Designing a minibinder for a bacterial tail assembly chaperone

The target is a bacterial tail assembly chaperone, or possibly one domain of it: MCESLGTEPLESEIPVDYEDLPVDAQEALQIYNKLRDEWDGFNGVYLGKNYAGILDIFTILDVPVEDRRTLFDLINMIDRHRMKALAEEREARKSQK

The starting minibinder is: SKERLLRFAEKAKKKAPGDPEIVSMVDDLLDIAEKSDDGDDKAEIYFRLFMLLFYMFSQTGDPDFFKKNLKEILKKLR

Co-folded model of the target and the binder:
């Protein structure tokens, strides 16, 4: 069904300009994507990102200590957003029968 | 320094036409930003959170997460 042929245009989805974000918000998105996802595989529940090793990532990237709180708060907001989105998808699937 | 915030706020109001709660909250945010001093480091964190919050709203179309967290941002700024 979903082969590459008749399916078009992901690019018609309009992200707000990523480049317009402040640089630390851009970095938050990049670091967020490097964190490992956690699942309760038994119940199919997304548990969010695993923050183990985030201090190591900050250290490797030479993130100044004074910037880490802001960066962590940005990452956490992305994480909470994804958790809500997947929880709503799960609830919608349960209602279908 | 606040030009980016203004651009994001205008996009937020256009993204949710006819939602007076979003328009009202964004206008409140802009009023706070106009009155805040440039050296207010606490306020700057919340403006960054707003811009990221709107970015995620623009990607997913989820107004409930956007509105809930914008209310929290406004509570912290006030």
């Amino acid at each position: 069904m979903c082969e590459s042929l008749g399916t078009e245009p992901l690019e018609s989805e309009i992200p707000v300009d990523y480049e317009d974000l402040p640089v630390d918000a851009q970095e938050a998105l990049q670091i967020y994507n490097k964190l490992r996802d956690e699942w309760d595989g038994f119940n199919g529940v997304y548990l969010g990102k695993n923050y183990a090793g985030i201090l190591d990532i900050f250290t490797i990237l030479d993130v100044p200590v004074e910037d880490r709180r802001t960066l962590f708060d940005l990452i956490n907001m992305i994480d909470r957003h994804r958790m809500k989105a997947l929880a709503e998808e799960r609830e919608a699937r349960k209602s279908q029968k | 320094s606040k030009e980016r915030l203004l651009r994001f706020a205008e996009k937020a109001k256009k993204k949710a036409p006819g939602d007076p709660e979003i328009v009202s909250m964004v206008d409140d945010l802009l009023d706070i930003a106009e009155k805040s001093d440039d050296g207010d480091d606490k306020a700057e964190i919340y403006f960054r959170l707003f811009m990221l919050l709107f970015y995620m709203f623009s990607q997913t179309g989820d107004p409930d997460f956007f509105k809930k967290n914008l209310k929290e941002i406004l509570k912290k700024l006030r």

All structures and outcomes here are a model's predictions, plausible but untested by experiment.

Q: Binder L49, on helix 3, rests against target D73, L74 and M77. What does L49Q do?

A: The mutant is much more likely to bind, by the model, and replaces the starting design as the reference. Q49 keeps L74 and M77 but leaves D73, while binder K11 gains a hydrogen bond to the target's I14 backbone. A polar amide may suit this spot beside an aspartate better than leucine does.

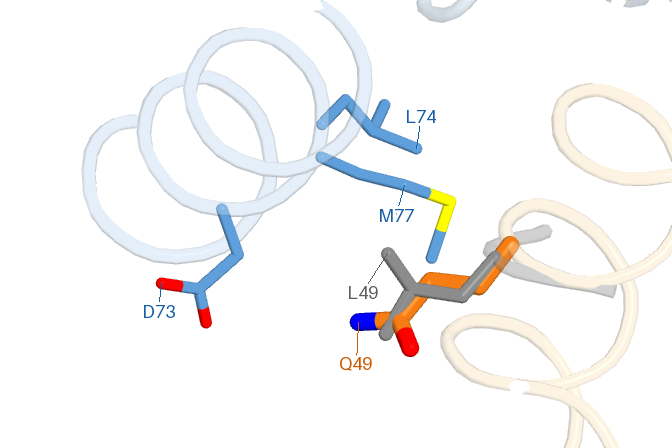
L49Q near target D73, L74 and M77, with the old side chain gray, the new one orange and target residues blue. Dashes in these pictures mark polar contacts in a single prediction; only those that persist from model to model count as bonds in the text.

Q: Binder F8 meets target V16, D20 and L21; K11 meets E11, S12, I14 and V16; and F65 meets M77, R80, H81 and K84. What about F8L/K11Y/F65E?

A: The predicted effect is strongly negative, and the model cannot place the binder reliably. Losing two aromatic rings and a salt bridge may be responsible, but the edits cannot be separated.

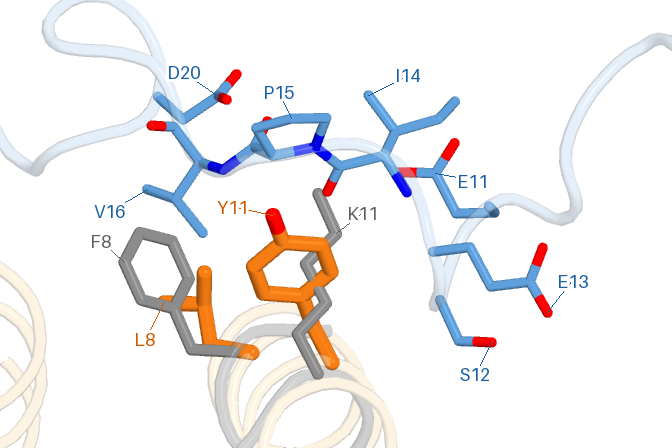
K11Y and F8L, laid onto the earlier pose, near target E11, I14, V16 and D20.

Q: Binder F54 touches target V16, M56 lies against M77, I78 and H81, and D62 forms a salt bridge with K84. How does F54Y/M56Q/D62W fare?

A: It is predicted to be highly deleterious. The binder shifts, Y54 and W62 find no lasting partners, and Q56 holds only target I78. Weaker nonpolar packing and the lost charge pair could both contribute.

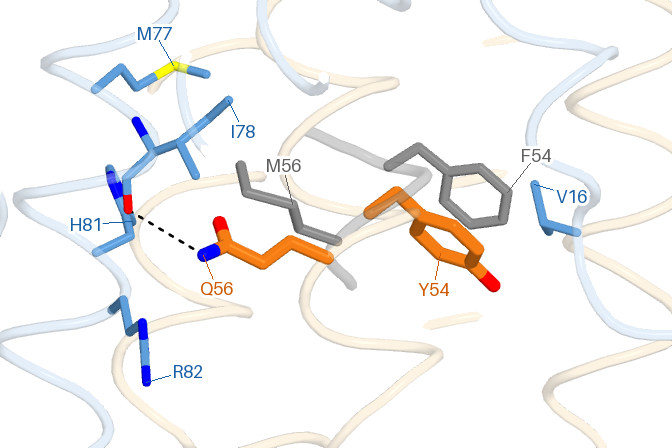
M56Q and F54Y with target V16, M77, I78 and H81.

Q: What happens with Q49W, where the binder's glutamine touches target L74 and M77?

A: Binding becomes far less likely, by the model. The pose changes, and W49 lies against target M77, I78 and H81. The large ring probably cannot fit where glutamine sat.

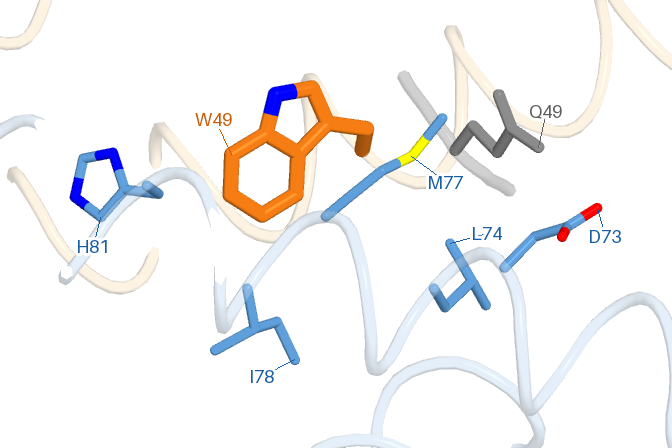
Q49W beside target L74, M77, I78 and H81.

Q: Binder R4, R48 and M51 all touch target P22. R4 also hydrogen-bonds to the D20 backbone, and R48 pairs with D24. What follows from R4I/R48N/M51Y?

A: The predicted effect is negative. Y51 stays on target P22, but I4 and N48 only graze the target. Giving up both polar links may explain the decline, though the added bulk at 51 could matter too.

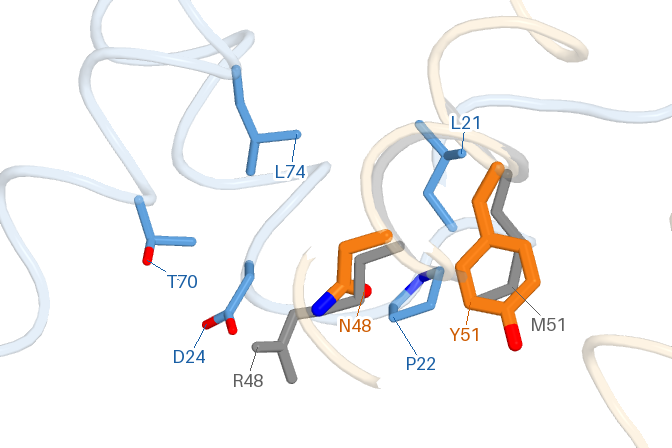
R48N and M51Y near target P22, D24 and L74.

Q: And R4K/R48K/M56L, which replaces those same arginines and the methionine against target M77, I78 and H81?

A: This mutant is predicted to be beneficial and becomes the reference, with all three edits carried forward. The lysines preserve the links to target D20 and D24, L56 keeps methionine's partners, and binder L52 now also reaches target A25 and M77. The fit may be snugger, but no single edit can take the credit.

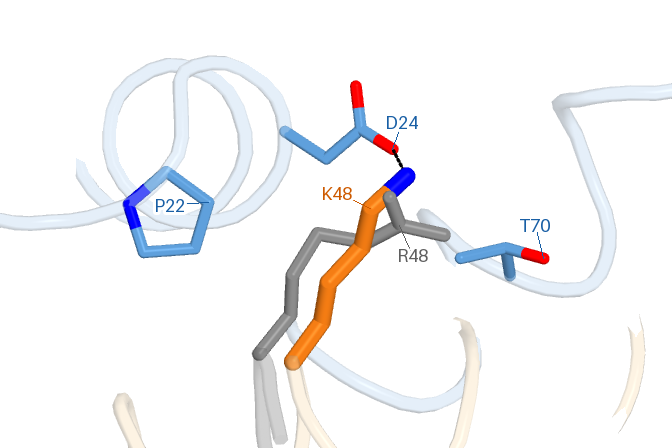
R48K with target P22, D24 and T70.

Q: Binder F8 lies on target D20 and L21, L52 sits among A25, L29, L74, M77 and I78, and F65 covers M77, R80, H81 and K84. What does F8Y/L52F/F65Q bring?

A: By the model, it is far less likely to bind, and no dependable pose emerges. Crowding at 52 and the missing ring at 65 are both possible causes, and the hydroxyl at 8 cannot be ruled out.

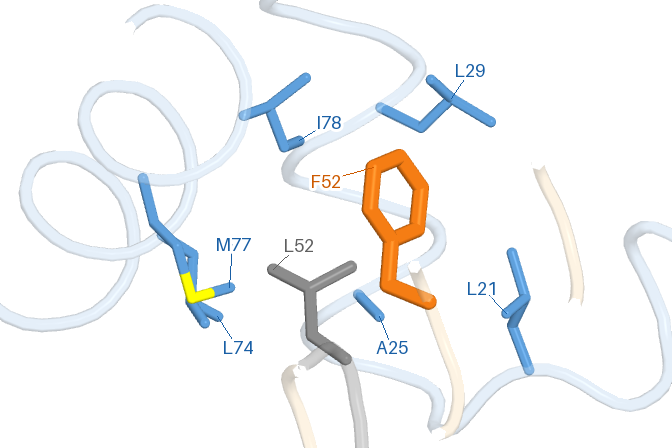
L52F among target A25, L29, L74, M77 and I78.

Q: Binder Y55 contacts target D17, Y18, L21 and L29. What is the effect of Y55F?

A: It is predicted to be neutral, so the tyrosine stays. F55 retains target L21 and L29 and trades D17 and Y18 for V16. The ring seems to matter more than its hydroxyl.

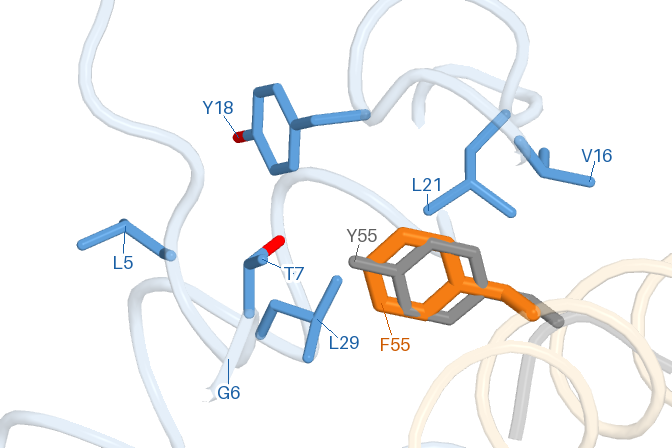
Y55F near target V16, Y18, L21 and L29.

Q: How does L56H turn out, given that the binder's leucine nestles against target M77, I78 and H81?

A: The predicted effect is large and negative. H56 makes no stable contact, the binder moves, and its T60 lets go of target H81. This largely greasy patch appears to prefer leucine or methionine to a polar side chain.

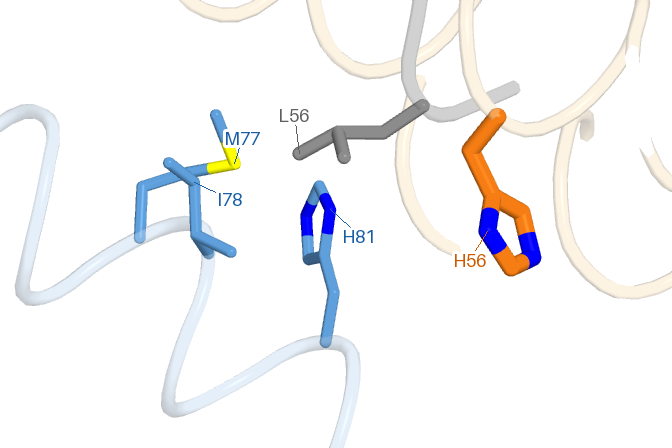
L56H beside target M77, I78 and H81.

Q: Binder T60 touches and hydrogen-bonds to target H81. What does T60H do?

A: The mutant is about as likely to bind as the reference, by the model, and is not kept. H60 loses the hydrogen bond but rests on target H81 and A85, which may compensate.

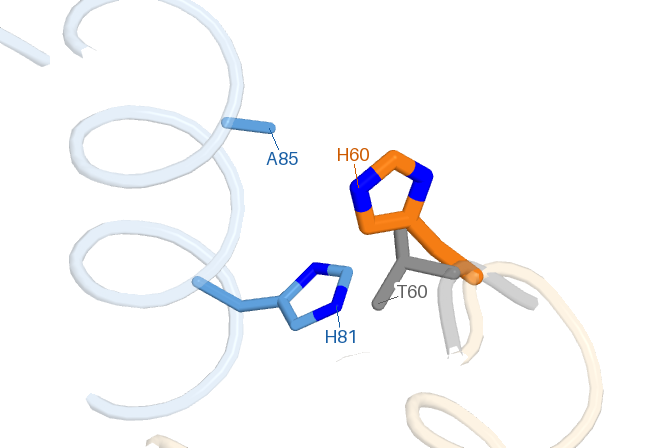
T60H with target H81 and A85.

Q: Binder K4 hydrogen-bonds to the target's D20 backbone, I45 touches T70, and K48 lies on P22 while pairing with D24. What about K4M/I45H/K48S?

A: The set is predicted to be neutral, and the reference stands. M4 rests on target P22, H45 hydrogen-bonds to T70 and D73, and S48 hydrogen-bonds to D24. These contacts may offset the lost ones, so the salt bridge seems replaceable in this combination.

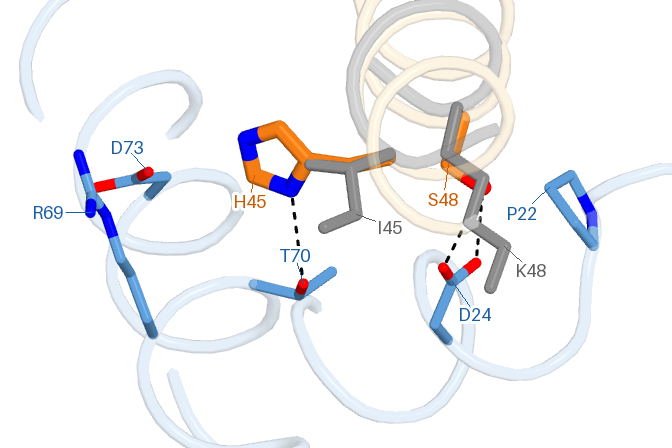
K48S and I45H near target P22, D24, T70 and D73.

Q: Binder K11 and Q59 have no consistent partners in the reference, while Y55 meets target D17, Y18, L21 and L29. How does K11A/Y55P/Q59K do?

A: It is predicted to be strongly deleterious. In a shifted pose, A11 touches target V16, K59 brushes R82, and P55 keeps only L29. Proline is a natural suspect, since it removes the aromatic ring and may distort helix 3, but it is not tested alone.

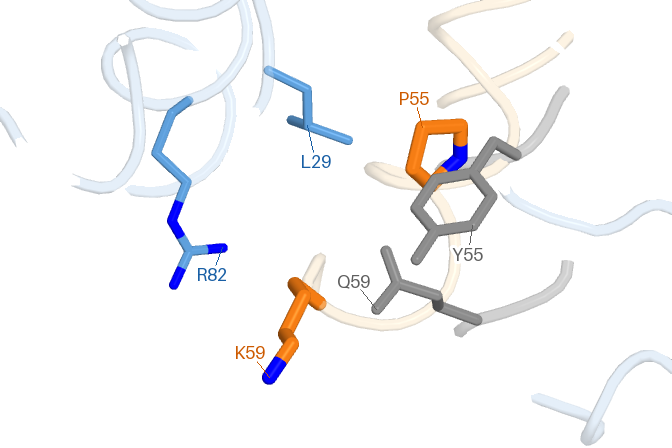
Y55P and Q59K near target L29 and R82, with the old binder laid onto the new pose.

Q: What comes of L52W, at the binder leucine surrounded by target A25, L29, L74, M77 and I78?

A: The model makes binding much less likely. W52 gains target L21 but loses A25 and M77, and binder Y55, L56 and T60 each lose an interaction. Tryptophan is probably too big for this hollow and disturbs its neighbours.

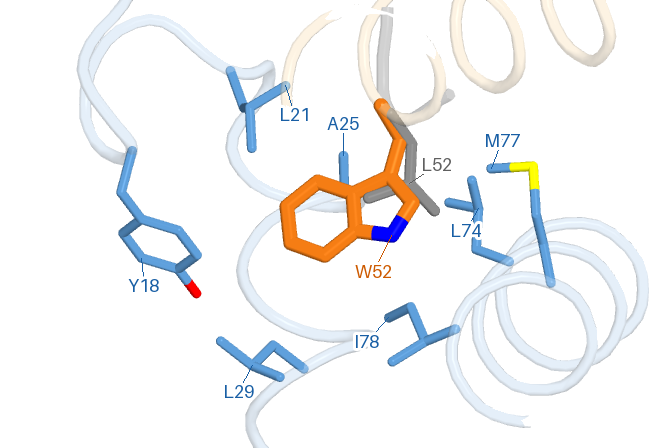
L52W among target L21, A25, L29, L74, M77 and I78.

Q: Binder Q59 has no regular contact with the target. What does Q59G change?

A: The predicted effect is negligible, and glutamine is retained. G59 also finds no partner, though binder T60 no longer presses against target H81. The side chain at 59 apparently adds little.

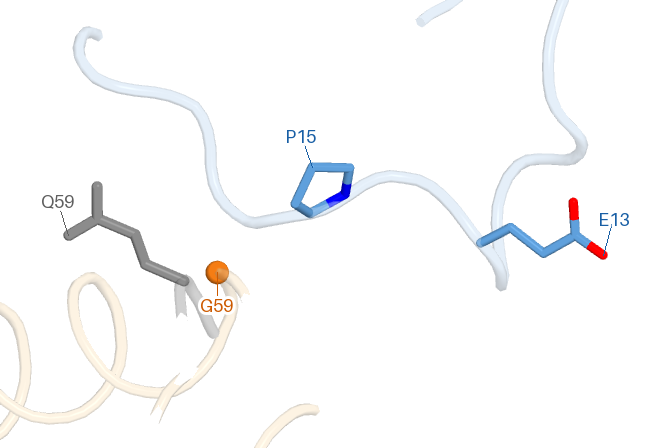
Q59G with target E13 and P15.

Q: On helix 4, binder F65 spans target M77, R80, H81 and K84. What does F65E do by itself?

A: It is predicted to be deleterious. E65 touches only target K84 and sits near the like-charged E88. The binder's D62 loses its salt bridge to K84, and its N69 loses a hydrogen bond to R80. Despite the basic residues nearby, a broad ring seems more useful here than a negative charge.

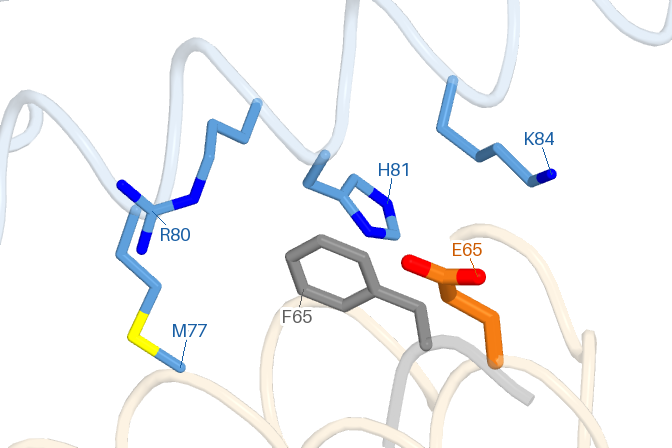
F65E beside target M77, R80, H81 and K84.

Q: And F65A, replacing the same ring on target M77, R80, H81 and K84?

A: The predicted effect is sharply negative. A65 reaches only target K84, and the links from binder D62 and N69 break again. With no charge introduced, this suggests that losing the ring is costly in itself.

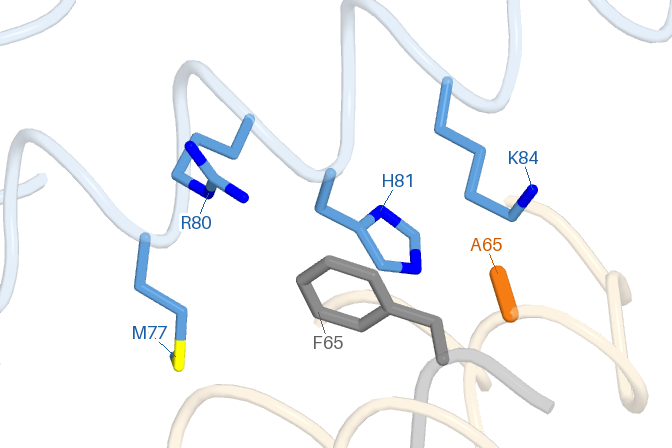
F65A beside target M77, R80, H81 and K84.

Q: Binder Q49 touches target L74 and M77, L52 sits among A25, L29, L74, M77 and I78, and Q59 is unengaged. What does Q49A/L52F/Q59D give?

A: The mutant is far less likely to bind, by the model, which settles on no trustworthy pose. Crowding at 52 would fit the other aromatic substitutions there, but the accompanying edits may share the blame.

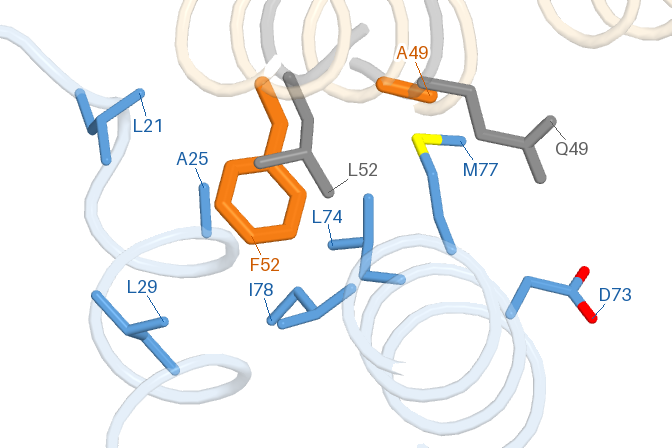
L52F and Q49A near target L29, D73, L74, M77 and I78.

The best design overall carries R4K/R48K/L49Q/M56L. It has a confidently modelled interface and is predicted to be much more likely to bind than the start: SKEKLLRFAEKAKKKAPGDPEIVSMVDDLLDIAEKSDDGDDKAEIYFKQFMLLFYLFSQTGDPDFFKKNLKEILKKLR

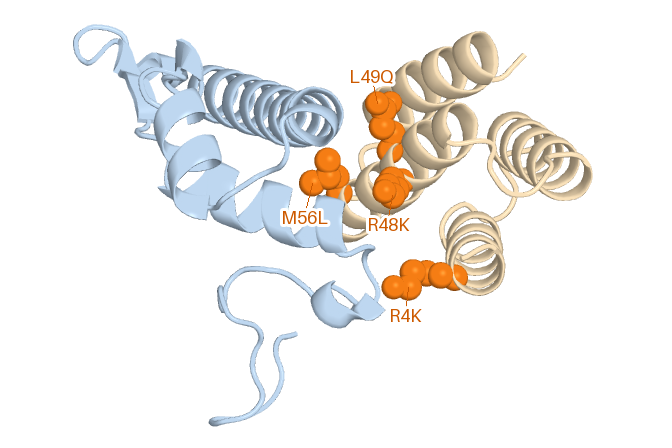
The final complex, with the target pale blue, the binder pale orange and the changed side chains as orange spheres.

The predictions favor a nonpolar core on binder helix 3, with leucines at 52 and 56 against target L29, L74, M77 and I78, and an aromatic ring at 55 against L21 and L29. They also favor phenylalanine at binder 65, across target M77, R80, H81 and K84, and glutamine at 49, the only edit predicted to help on its own. At the edges, binder lysines 4 and 48 suit target D20 and D24, though other combinations can serve, and binder positions 59 and 60 tolerate some change. The predictions argue against tryptophan at 49, aromatic bulk at 52, polar side chains at 56, small or acidic ones at 65, and probably proline at 55.